# Reading mutations in a minibinder against a glutaredoxin domain-containing protein

The target is a glutaredoxin domain-containing protein from Methanomicrobiales.

Target sequence: MAEVIVYSQKEHPQCEELKGVLREQGVSYREINIHNPEAVIALKEQGCTALEPPVISVRSGNRIQNVLTNDDLFWDGTLIREAVLDLAGKTSSVIT

Starting binder: MSREELIELNLARLEAIVRERLPRLVEAGASRMDMRKQLRRAVKAYLRERGKEGPPLRLSSAEKRRILEVMFAFIAEQVAALN

Co-folded model of the target and the binder:
Amino acid sequence: MAEVIVYSQKEHPQCEELKGVLREQGVSYREINIHNPEAVIALKEQGCTALEPPVISVRSGNRIQNVLTNDDLFWDGTLIREAVLDLAGKTSSVIT
Amino acid sequence: MSREELIELNLARLEAIVRERLPRLVEAGASRMDMRKQLRRAVKAYLRERGKEGPPLRLSSAEKRRILEVMFAFIAEQVAALN
């Protein structure tokens, strides 16, 4: 069972846009403030030194399967929906 | 060169990059998710370098977004076609 974690910040439009798409797709996720020391440490241990919110990770058991940074998620300030759908396992070929 | 021809030229170049890199990622043992992520990053890097071009080769923001969307769908299709 894959666990989705969103590293976010309050009152942040890009974070709200990401969470909106996740809810639209029926993806359950946990949210942690990206500035919490635990979040900073966890992201750095995964090789993520860019702490610009949002950052999203997928974990299966004890193993992180993927991390998408703000730069992976956005182009010119707009969310790349295909990257989010891919992470959620909802590519264009997935129905229901 | 028309704008449509410019878009098609850049799409052709990006498709060639994806087709060249994908077998190397398979040989390296990358997961399908990692393949898609690395290929998406390559498309973004390519488009950023095109921002350094002068006219007439420079792509507009709308043209870049259109190319990006087409290429991300192409990447998903190419990775899904792997056995």
């Amino acid at each position: 069972m894959a666990e989705v974690i969103v590293y976010s910040q309050k009152e942040h439009p890009q974070c709200e846009e990401l969470k909106g798409v996740l809810r639209e797709q029926g993806v359950s996720y946990r949210e942690i403030n990206i500035h919490n020391p635990e979040a900073v440490i966890a992201l750095k241990e995964q090789g993520c030194t860019a702490l610009e919110p949002p950052v999203i990770s997928v974990r299966s058991g004890n193993r992180i399967q993927n991390v998408l940074t703000n730069d992976d998620l956005f182009w010119d300030g707009t969310l790349i929906r295909e990257a989010v759908l891919d992470l959620a396992g909802k590519t264009s070929s997935v129905i229901t | 060169m028309s704008r449509e021809e410019l878009i098609e030229l850049n799409l052709a170049r990006l498709e060639a990059i994806v087709r060249e890199r994908l077998p190397r990622l398979v040989e390296a043992g990358a997961s399908r998710m990692d393949m898609r992520k690395q290929l998406r990053r390559a498309v973004k890097a390519y488009l950023r370098e095109r921002g350094k071009e002068g006219p007439p080769l420079r792509l507009s923001s709308a043209e870049k977004r259109r190319i990006l969307e087409v290429m991300f769908a192409f990447i998903a299709e190419q990775v899904a076609a792997l056995n």

All structures and binding outcomes here come from computational prediction, not from measurement.

## Trial 1: tyrosine in place of Leu68

Q: What does tyrosine in place of Leu68, on the binder's third helix, do?

A: Predicted binding is essentially unchanged. Leucine rests against Trp75 and Ile80 in a target loop, whereas tyrosine reaches only Trp75. Binder Arg65 also loses touch with target Thr78. The larger ring seems tolerated but adds nothing, and the starting design stays.

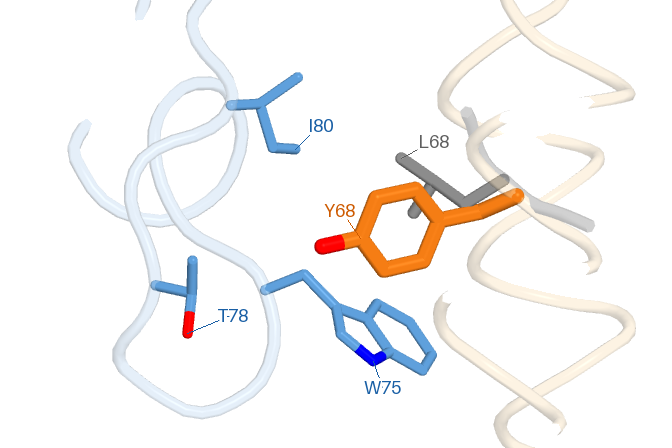
Tyrosine in place of binder Leu68 near Trp75, Thr78 and Ile80, with the old side chain gray, the new one orange and target residues blue. Dashes in these pictures mark polar contacts in a single prediction; the text counts only contacts that most of the models share.

## Trial 2: lysine in place of Arg40

Q: How does the binder fare with lysine in place of Arg40, on its second helix?

A: Predicted affinity decreases. Arginine lies against Ala83 and forms a salt bridge with Asp86, both on one target helix. The lysine variant cannot be placed reliably. Since the charge is the same, arginine's reach and broad hydrogen-bonding tip may be what matter.

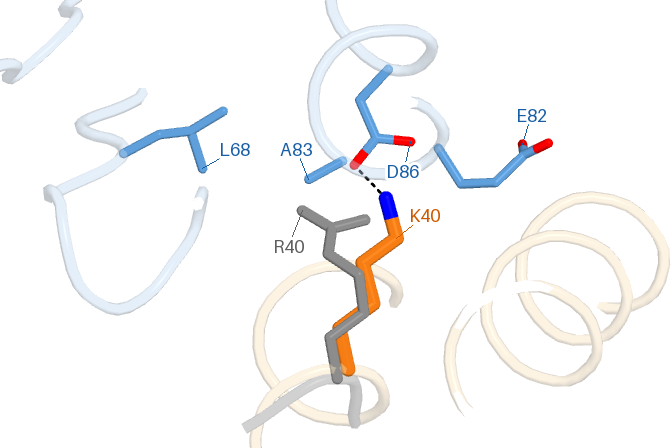
Lysine in place of binder Arg40, with target Glu82, Ala83 and Asp86.

## Trial 3: tyrosine in place of Arg65

Q: What follows from tyrosine in place of Arg65, on the third helix?

A: Predicted affinity holds about level, so the starting design stays. Both side chains touch target Thr78, and a hydrogen bond shifts from the backbone of target Trp75 to that of Leu79. Binder Glu69 gains a bond to the backbone of target Arg81 but nears the like-charged Glu82, while binder Leu68 loses target Ile80. These changes may cancel.

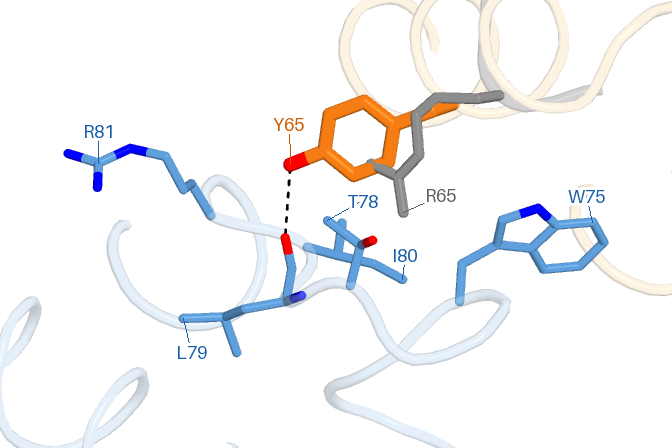
Tyrosine in place of binder Arg65, with target Trp75, Thr78 and Leu79.

## Trial 4: histidine in place of Arg48

Q: What is the effect of histidine in place of Arg48, on the second helix?

A: Predicted binding is reduced. Arginine pairs with target Asp71 and leans on Trp75. Histidine, shorter and mostly uncharged, probably cannot do both, though the variant's position on the target is too uncertain to tell.

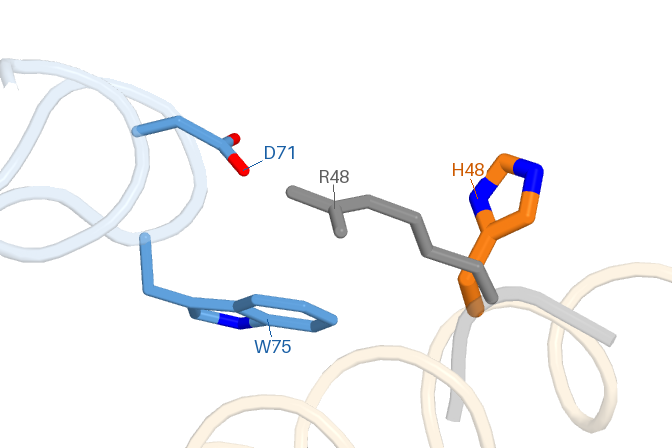
Histidine in place of binder Arg48, with target Asp71 and Trp75.

## Trial 5: tryptophan in place of Arg40, tyrosine in place of Lys64

Q: What happens with tryptophan in place of Arg40 and, on the third helix, tyrosine in place of Lys64?

A: The result is a predicted loss, with no dependable model of the complex. Tryptophan cannot replace arginine's salt bridge to target Asp86, while the other mutation removes a lysine that lies against target Trp75. Either could be responsible.

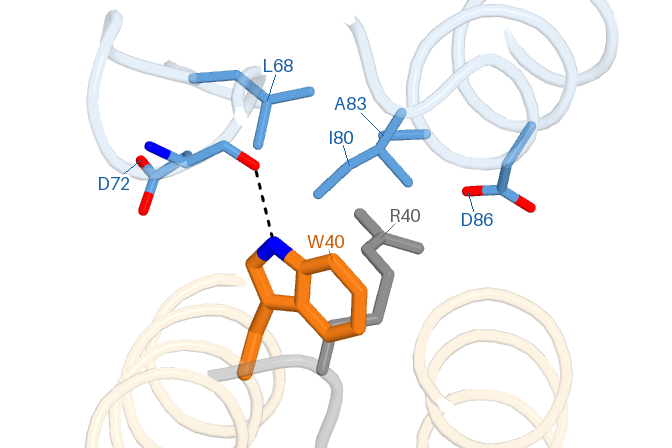
Tryptophan in place of binder Arg40, with target Ile80, Ala83 and Asp86.

## Trial 6: histidine in place of Lys37, tryptophan in place of Arg41

Q: How does the second helix take histidine in place of Lys37 with tryptophan in place of Arg41?

A: Predicted affinity decreases sharply. Lys37 runs along a target strand, touching Leu68 and hydrogen bonding to Asn66 and the Val67 backbone. Arg41 forms a salt bridge with target Asp72. Two long, positive side chains give way to rings, and no clear binding arrangement emerges to show which matters more.

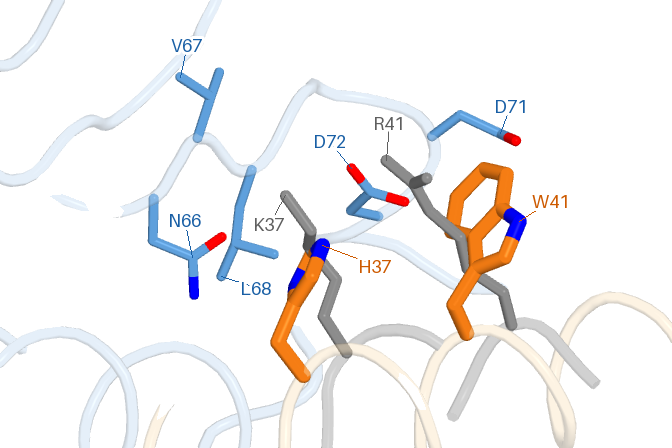
Histidine in place of binder Lys37 and tryptophan in place of Arg41, with target Asn66, Val67, Leu68 and Asp72.

## Trial 7: isoleucine in place of Lys37, glutamate in place of Lys44

Q: What comes of isoleucine in place of Lys37 with glutamate in place of Lys44, both on the second helix?

A: There is a large predicted loss, and the variant's placement is uncertain. Lys44 pairs with target Asp71, hydrogen bonds to the backbone of Asp71 and Phe74, and touches Trp75 and Ile80. Glutamate would bring negative charge to an acidic patch, and isoleucine cannot make Lys37's hydrogen bonds. Both may contribute.

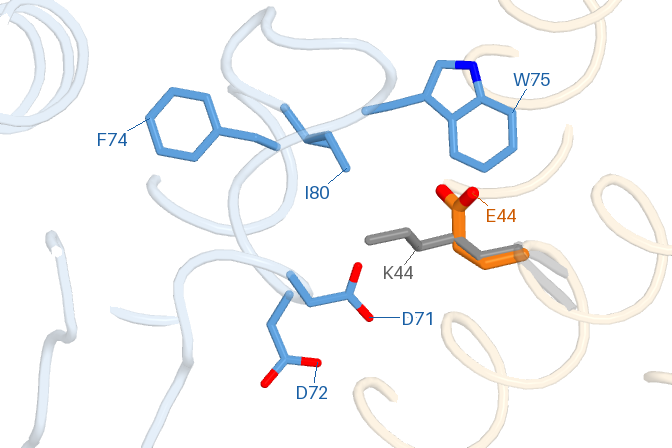
Glutamate in place of binder Lys44, laid onto the earlier design's pose, with target Asp71, Asp72 and Trp75.

## Trial 8: tyrosine in place of Lys44, arginine in place of Ala76

Q: What results from tyrosine in place of Lys44 and, on the third helix, arginine in place of Ala76?

A: Predicted affinity increases, making this the best design so far. Tyrosine gives up lysine's salt bridge but lies against target Asp72 and Trp75 and hydrogen bonds to the Asp72 backbone. Where alanine only grazes target Glu82, arginine forms a salt bridge with it and reaches Thr91.

The pair comes out ahead although binder Arg48, Arg65 and Leu68 lose their contacts with target Asp71, Thr78 and Ile80, respectively. Neither mutation can be credited alone.

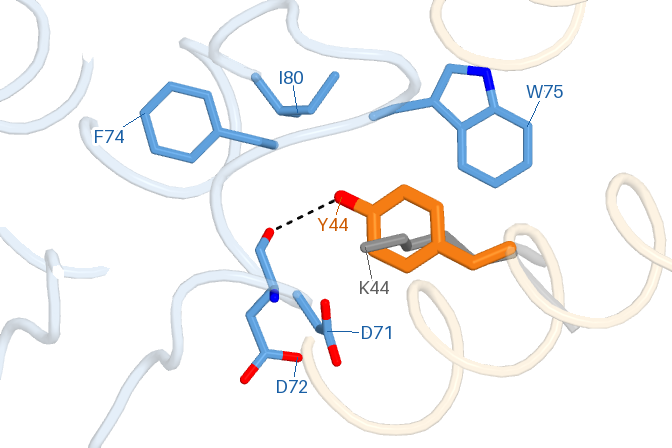
Tyrosine in place of binder Lys44, with target Asp71, Asp72 and Trp75.

## Trial 9: histidine in place of Arg41

Q: What does histidine in place of Arg41 do to the best design so far?

A: Predicted binding is greatly reduced, and the complex cannot be modelled with confidence. Histidine likely lacks the length and charge to keep arginine's salt bridge with target Asp72. Losing that bridge may also contribute to the result of trial 6.

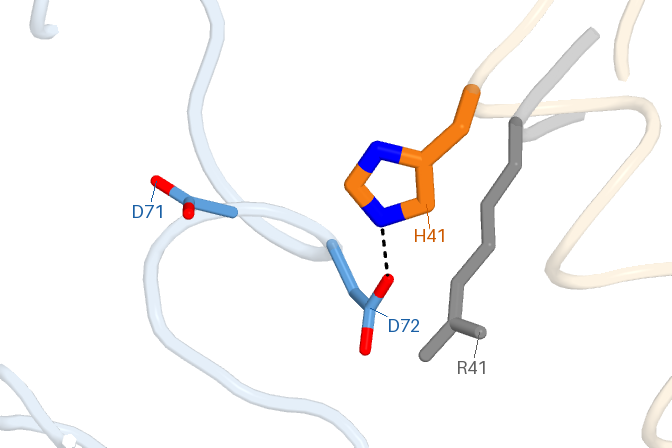
Histidine in place of binder Arg41, with target Asp71 and Asp72.

## Trial 10: isoleucine in place of Leu68

Q: How does isoleucine in place of the binder's Leu68 turn out?

A: Predicted binding is improved, and the mutation is carried forward. Leucine at this stage touches only target Trp75, while isoleucine meets both Trp75 and Ile80. Its earlier branching seems to fit this hydrophobic patch. Shape probably counts more than bulk, since tyrosine in trial 1 misses Ile80.

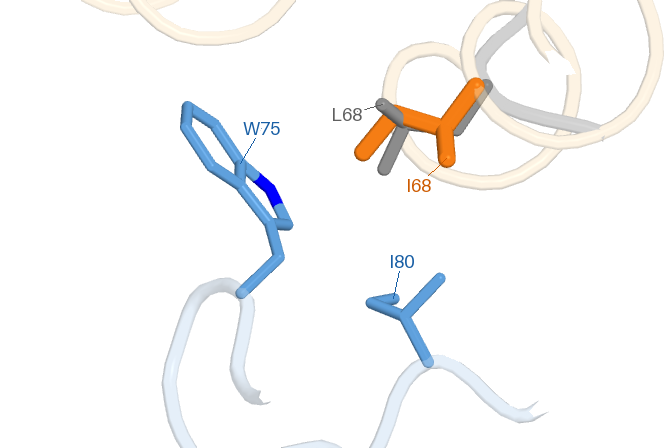
Isoleucine in place of binder Leu68, with target Trp75 and Ile80.

## Trial 11: leucine in place of Phe72

Q: What happens with leucine in place of Phe72, on the third helix?

A: Predicted affinity is much lower, with no trustworthy placement of the binder. Phenylalanine covers target Ile80 and Glu82. Leucine is also hydrophobic, so the ring's size and flat face are probably what is missed.

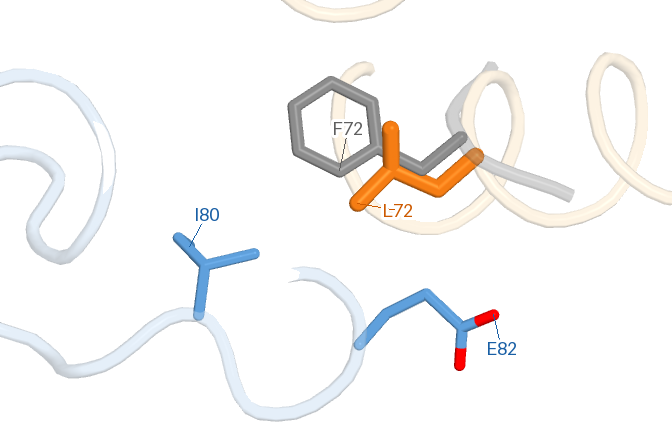
Leucine in place of binder Phe72, with target Ile80 and Glu82.

## Trial 12: phenylalanine in place of Met33

Q: What is the effect of phenylalanine in place of Met33, on the second helix?

A: It brings a predicted gain and joins the best design so far. Methionine touches target Asn66 and Leu87. The ring keeps both and adds target Leu68 and Asp86, spanning strand and helix. That wider coverage apparently outweighs the loss of binder Lys37's hydrogen bond to target Asn66.

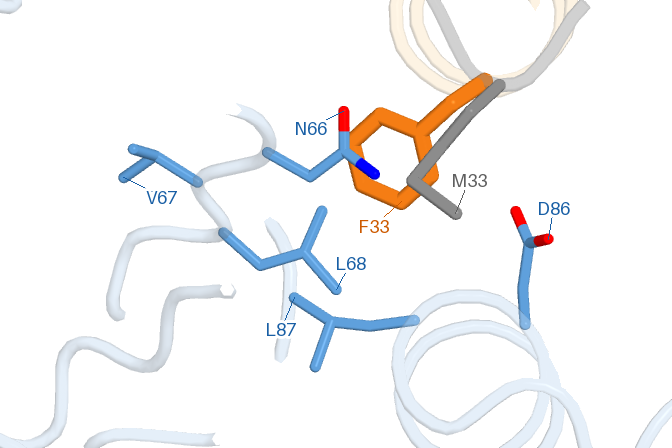
Phenylalanine in place of binder Met33, with target Asn66, Leu68, Asp86 and Leu87.

## Trial 13: arginine in place of Glu77

Q: What follows from arginine in place of Glu77, on the third helix?

A: Predicted binding is about the same, and the mutation is not kept. Glutamate has no lasting contact with the target, while arginine touches Ile95 near the target's C-terminus. A contact this peripheral appears to be worth little.

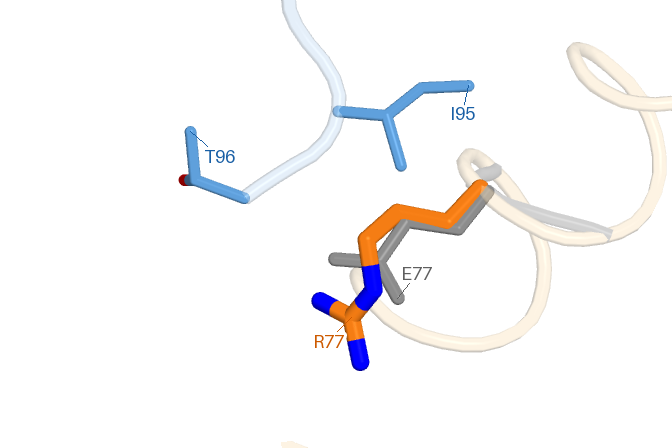
Arginine in place of binder Glu77, with target Ile95 and Thr96.

## Trial 14: isoleucine in place of Tyr44

Q: How does the binder fare with isoleucine in place of Tyr44?

A: Predicted affinity decreases steeply. Isoleucine still touches target Trp75 but loses both the packing and the backbone hydrogen bond at Asp72. Lysine and tyrosine each combine reach with a hydrogen bond donor, which suggests that hydrophobic contact alone is not enough here.

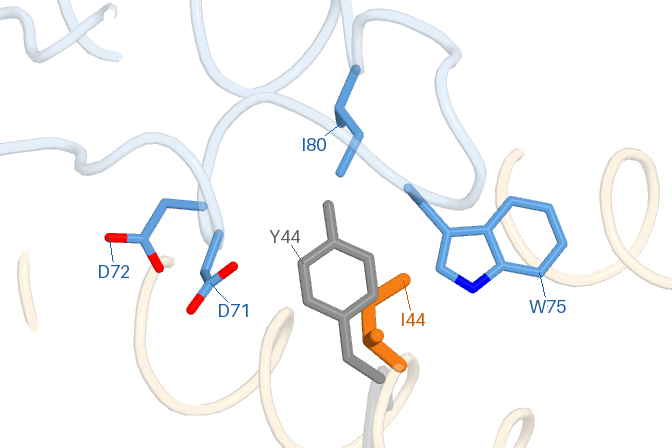
Isoleucine in place of binder Tyr44, with target Asp72 and Trp75.

## Trial 15: tyrosine in place of Arg40

Q: What does tyrosine in place of the binder's Arg40 do?

A: The predicted loss is large. Tyrosine touches and hydrogen bonds to target Asp86, but the salt bridge and the Ala83 contact disappear. Binder Phe33 also loses target Asp86, though Tyr44 gains target Ile80. Taken with the lysine result, this suggests that the site needs both arginine's charge and its shape.

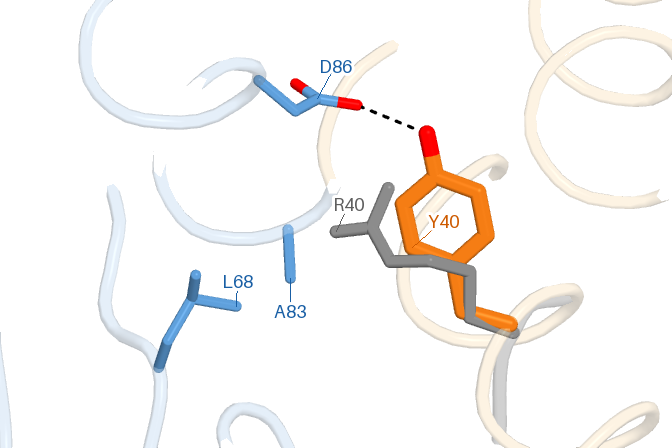
Tyrosine in place of binder Arg40, with target Leu68, Ala83 and Asp86.

## Trial 16: arginine in place of Phe33, asparagine in place of Glu77

Q: What comes of arginine in place of Phe33 together with asparagine in place of Glu77?

A: Predicted binding is strongly reduced. Arginine keeps only target Asn66, giving up Leu68, Asp86 and Leu87, while asparagine picks up target Val94. Putting a charge where a ring covers two leucines is the likelier cause, since position 77 tolerates a change in trial 13, but neither mutation is tested alone.

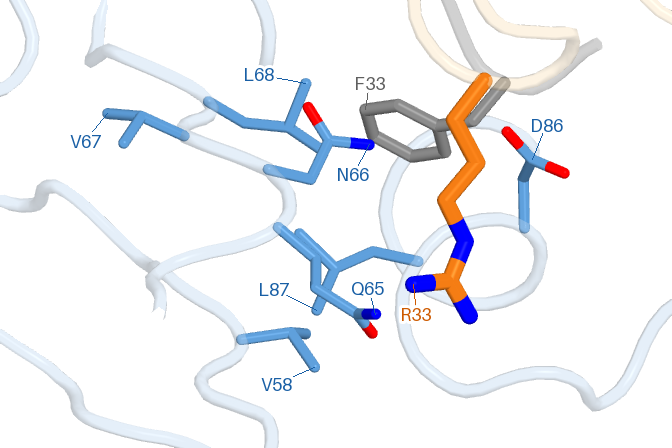
Arginine in place of binder Phe33, with target Asn66, Leu68, Asp86 and Leu87.

## Trial 17: tyrosine in place of Arg40, proline in place of Phe72

Q: What results from tyrosine in place of Arg40 with proline in place of Phe72?

A: Predicted affinity is far lower. Tyrosine keeps target Ala83 but trades the Asp86 salt bridge for a hydrogen bond. Proline keeps target Glu82, loses Ile80 and may distort the binder's helix. Binder Lys37 gains a salt bridge with target Asp72, and Phe33 loses target Asp86. This tyrosine already causes a large predicted loss alone, so proline's share is unclear.

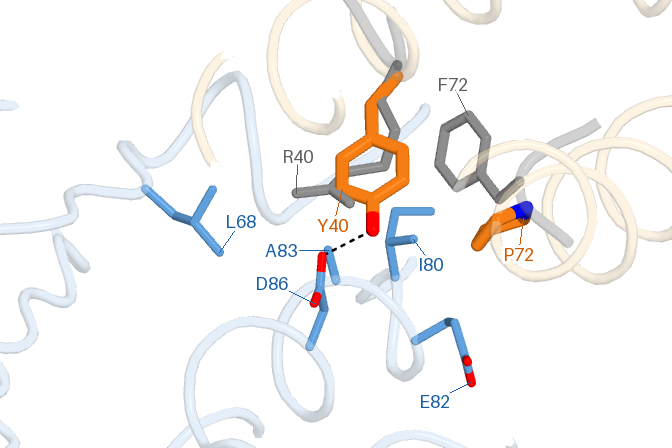
Tyrosine in place of binder Arg40 and proline in place of Phe72, with target Ile80, Glu82, Ala83 and Asp86.

## The best design overall

The design from trial 12 finishes first, carrying phenylalanine in place of Met33, tyrosine in place of Lys44, isoleucine in place of Leu68 and arginine in place of Ala76. Its predicted affinity is much higher than the starting binder's, and its interface is modelled with confidence.

Final binder: MSREELIELNLARLEAIVRERLPRLVEAGASRFDMRKQLRRAVYAYLRERGKEGPPLRLSSAEKRRIIEVMFAFIREQVAALN

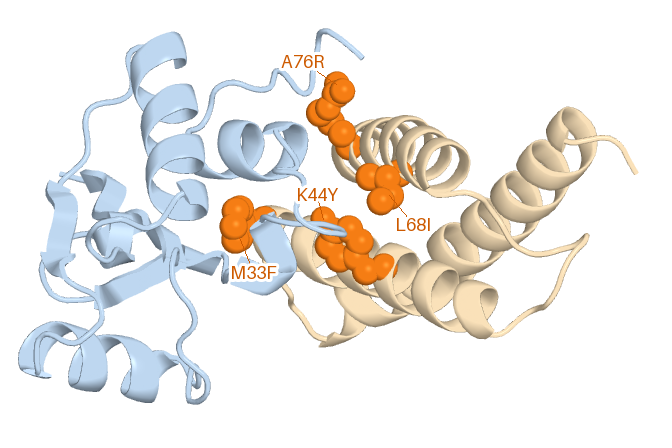
The whole final complex, with the target pale blue, the binder pale orange and side chains that differ from the start as orange spheres.

## What this target wants from a binder

The predictions favor arginines facing the target's acidic residues: binder Arg36 and Arg40 at Asp86, Arg41 at Asp72, and Arg76 at Glu82. The evidence is strongest for Arg40 and Arg41, as Arg36 is never varied and Arg76 arrives with a second mutation. Binder Lys37 hydrogen bonds to the target's strand, though it is only replaced in paired mutations.

They also favor well-fitted rings and hydrophobic side chains. Binder Phe33 spans target Leu68 and Leu87, and Phe72 covers target Ile80 and Glu82. Binder Tyr44, Leu47 and Ile68 gather around target Trp75, with Ile68 reaching Ile80 and Tyr44 bonding to the Asp72 backbone.

The predictions argue against replacing Arg40, even with lysine, against histidine at binder positions 41 or 48, and against smaller aliphatic side chains at 44 or 72. Negative charge at 44 and positive charge at 33 also look unfavorable, on evidence from paired mutations. The changes tried alone at binder positions 65 and 77 make little predicted difference.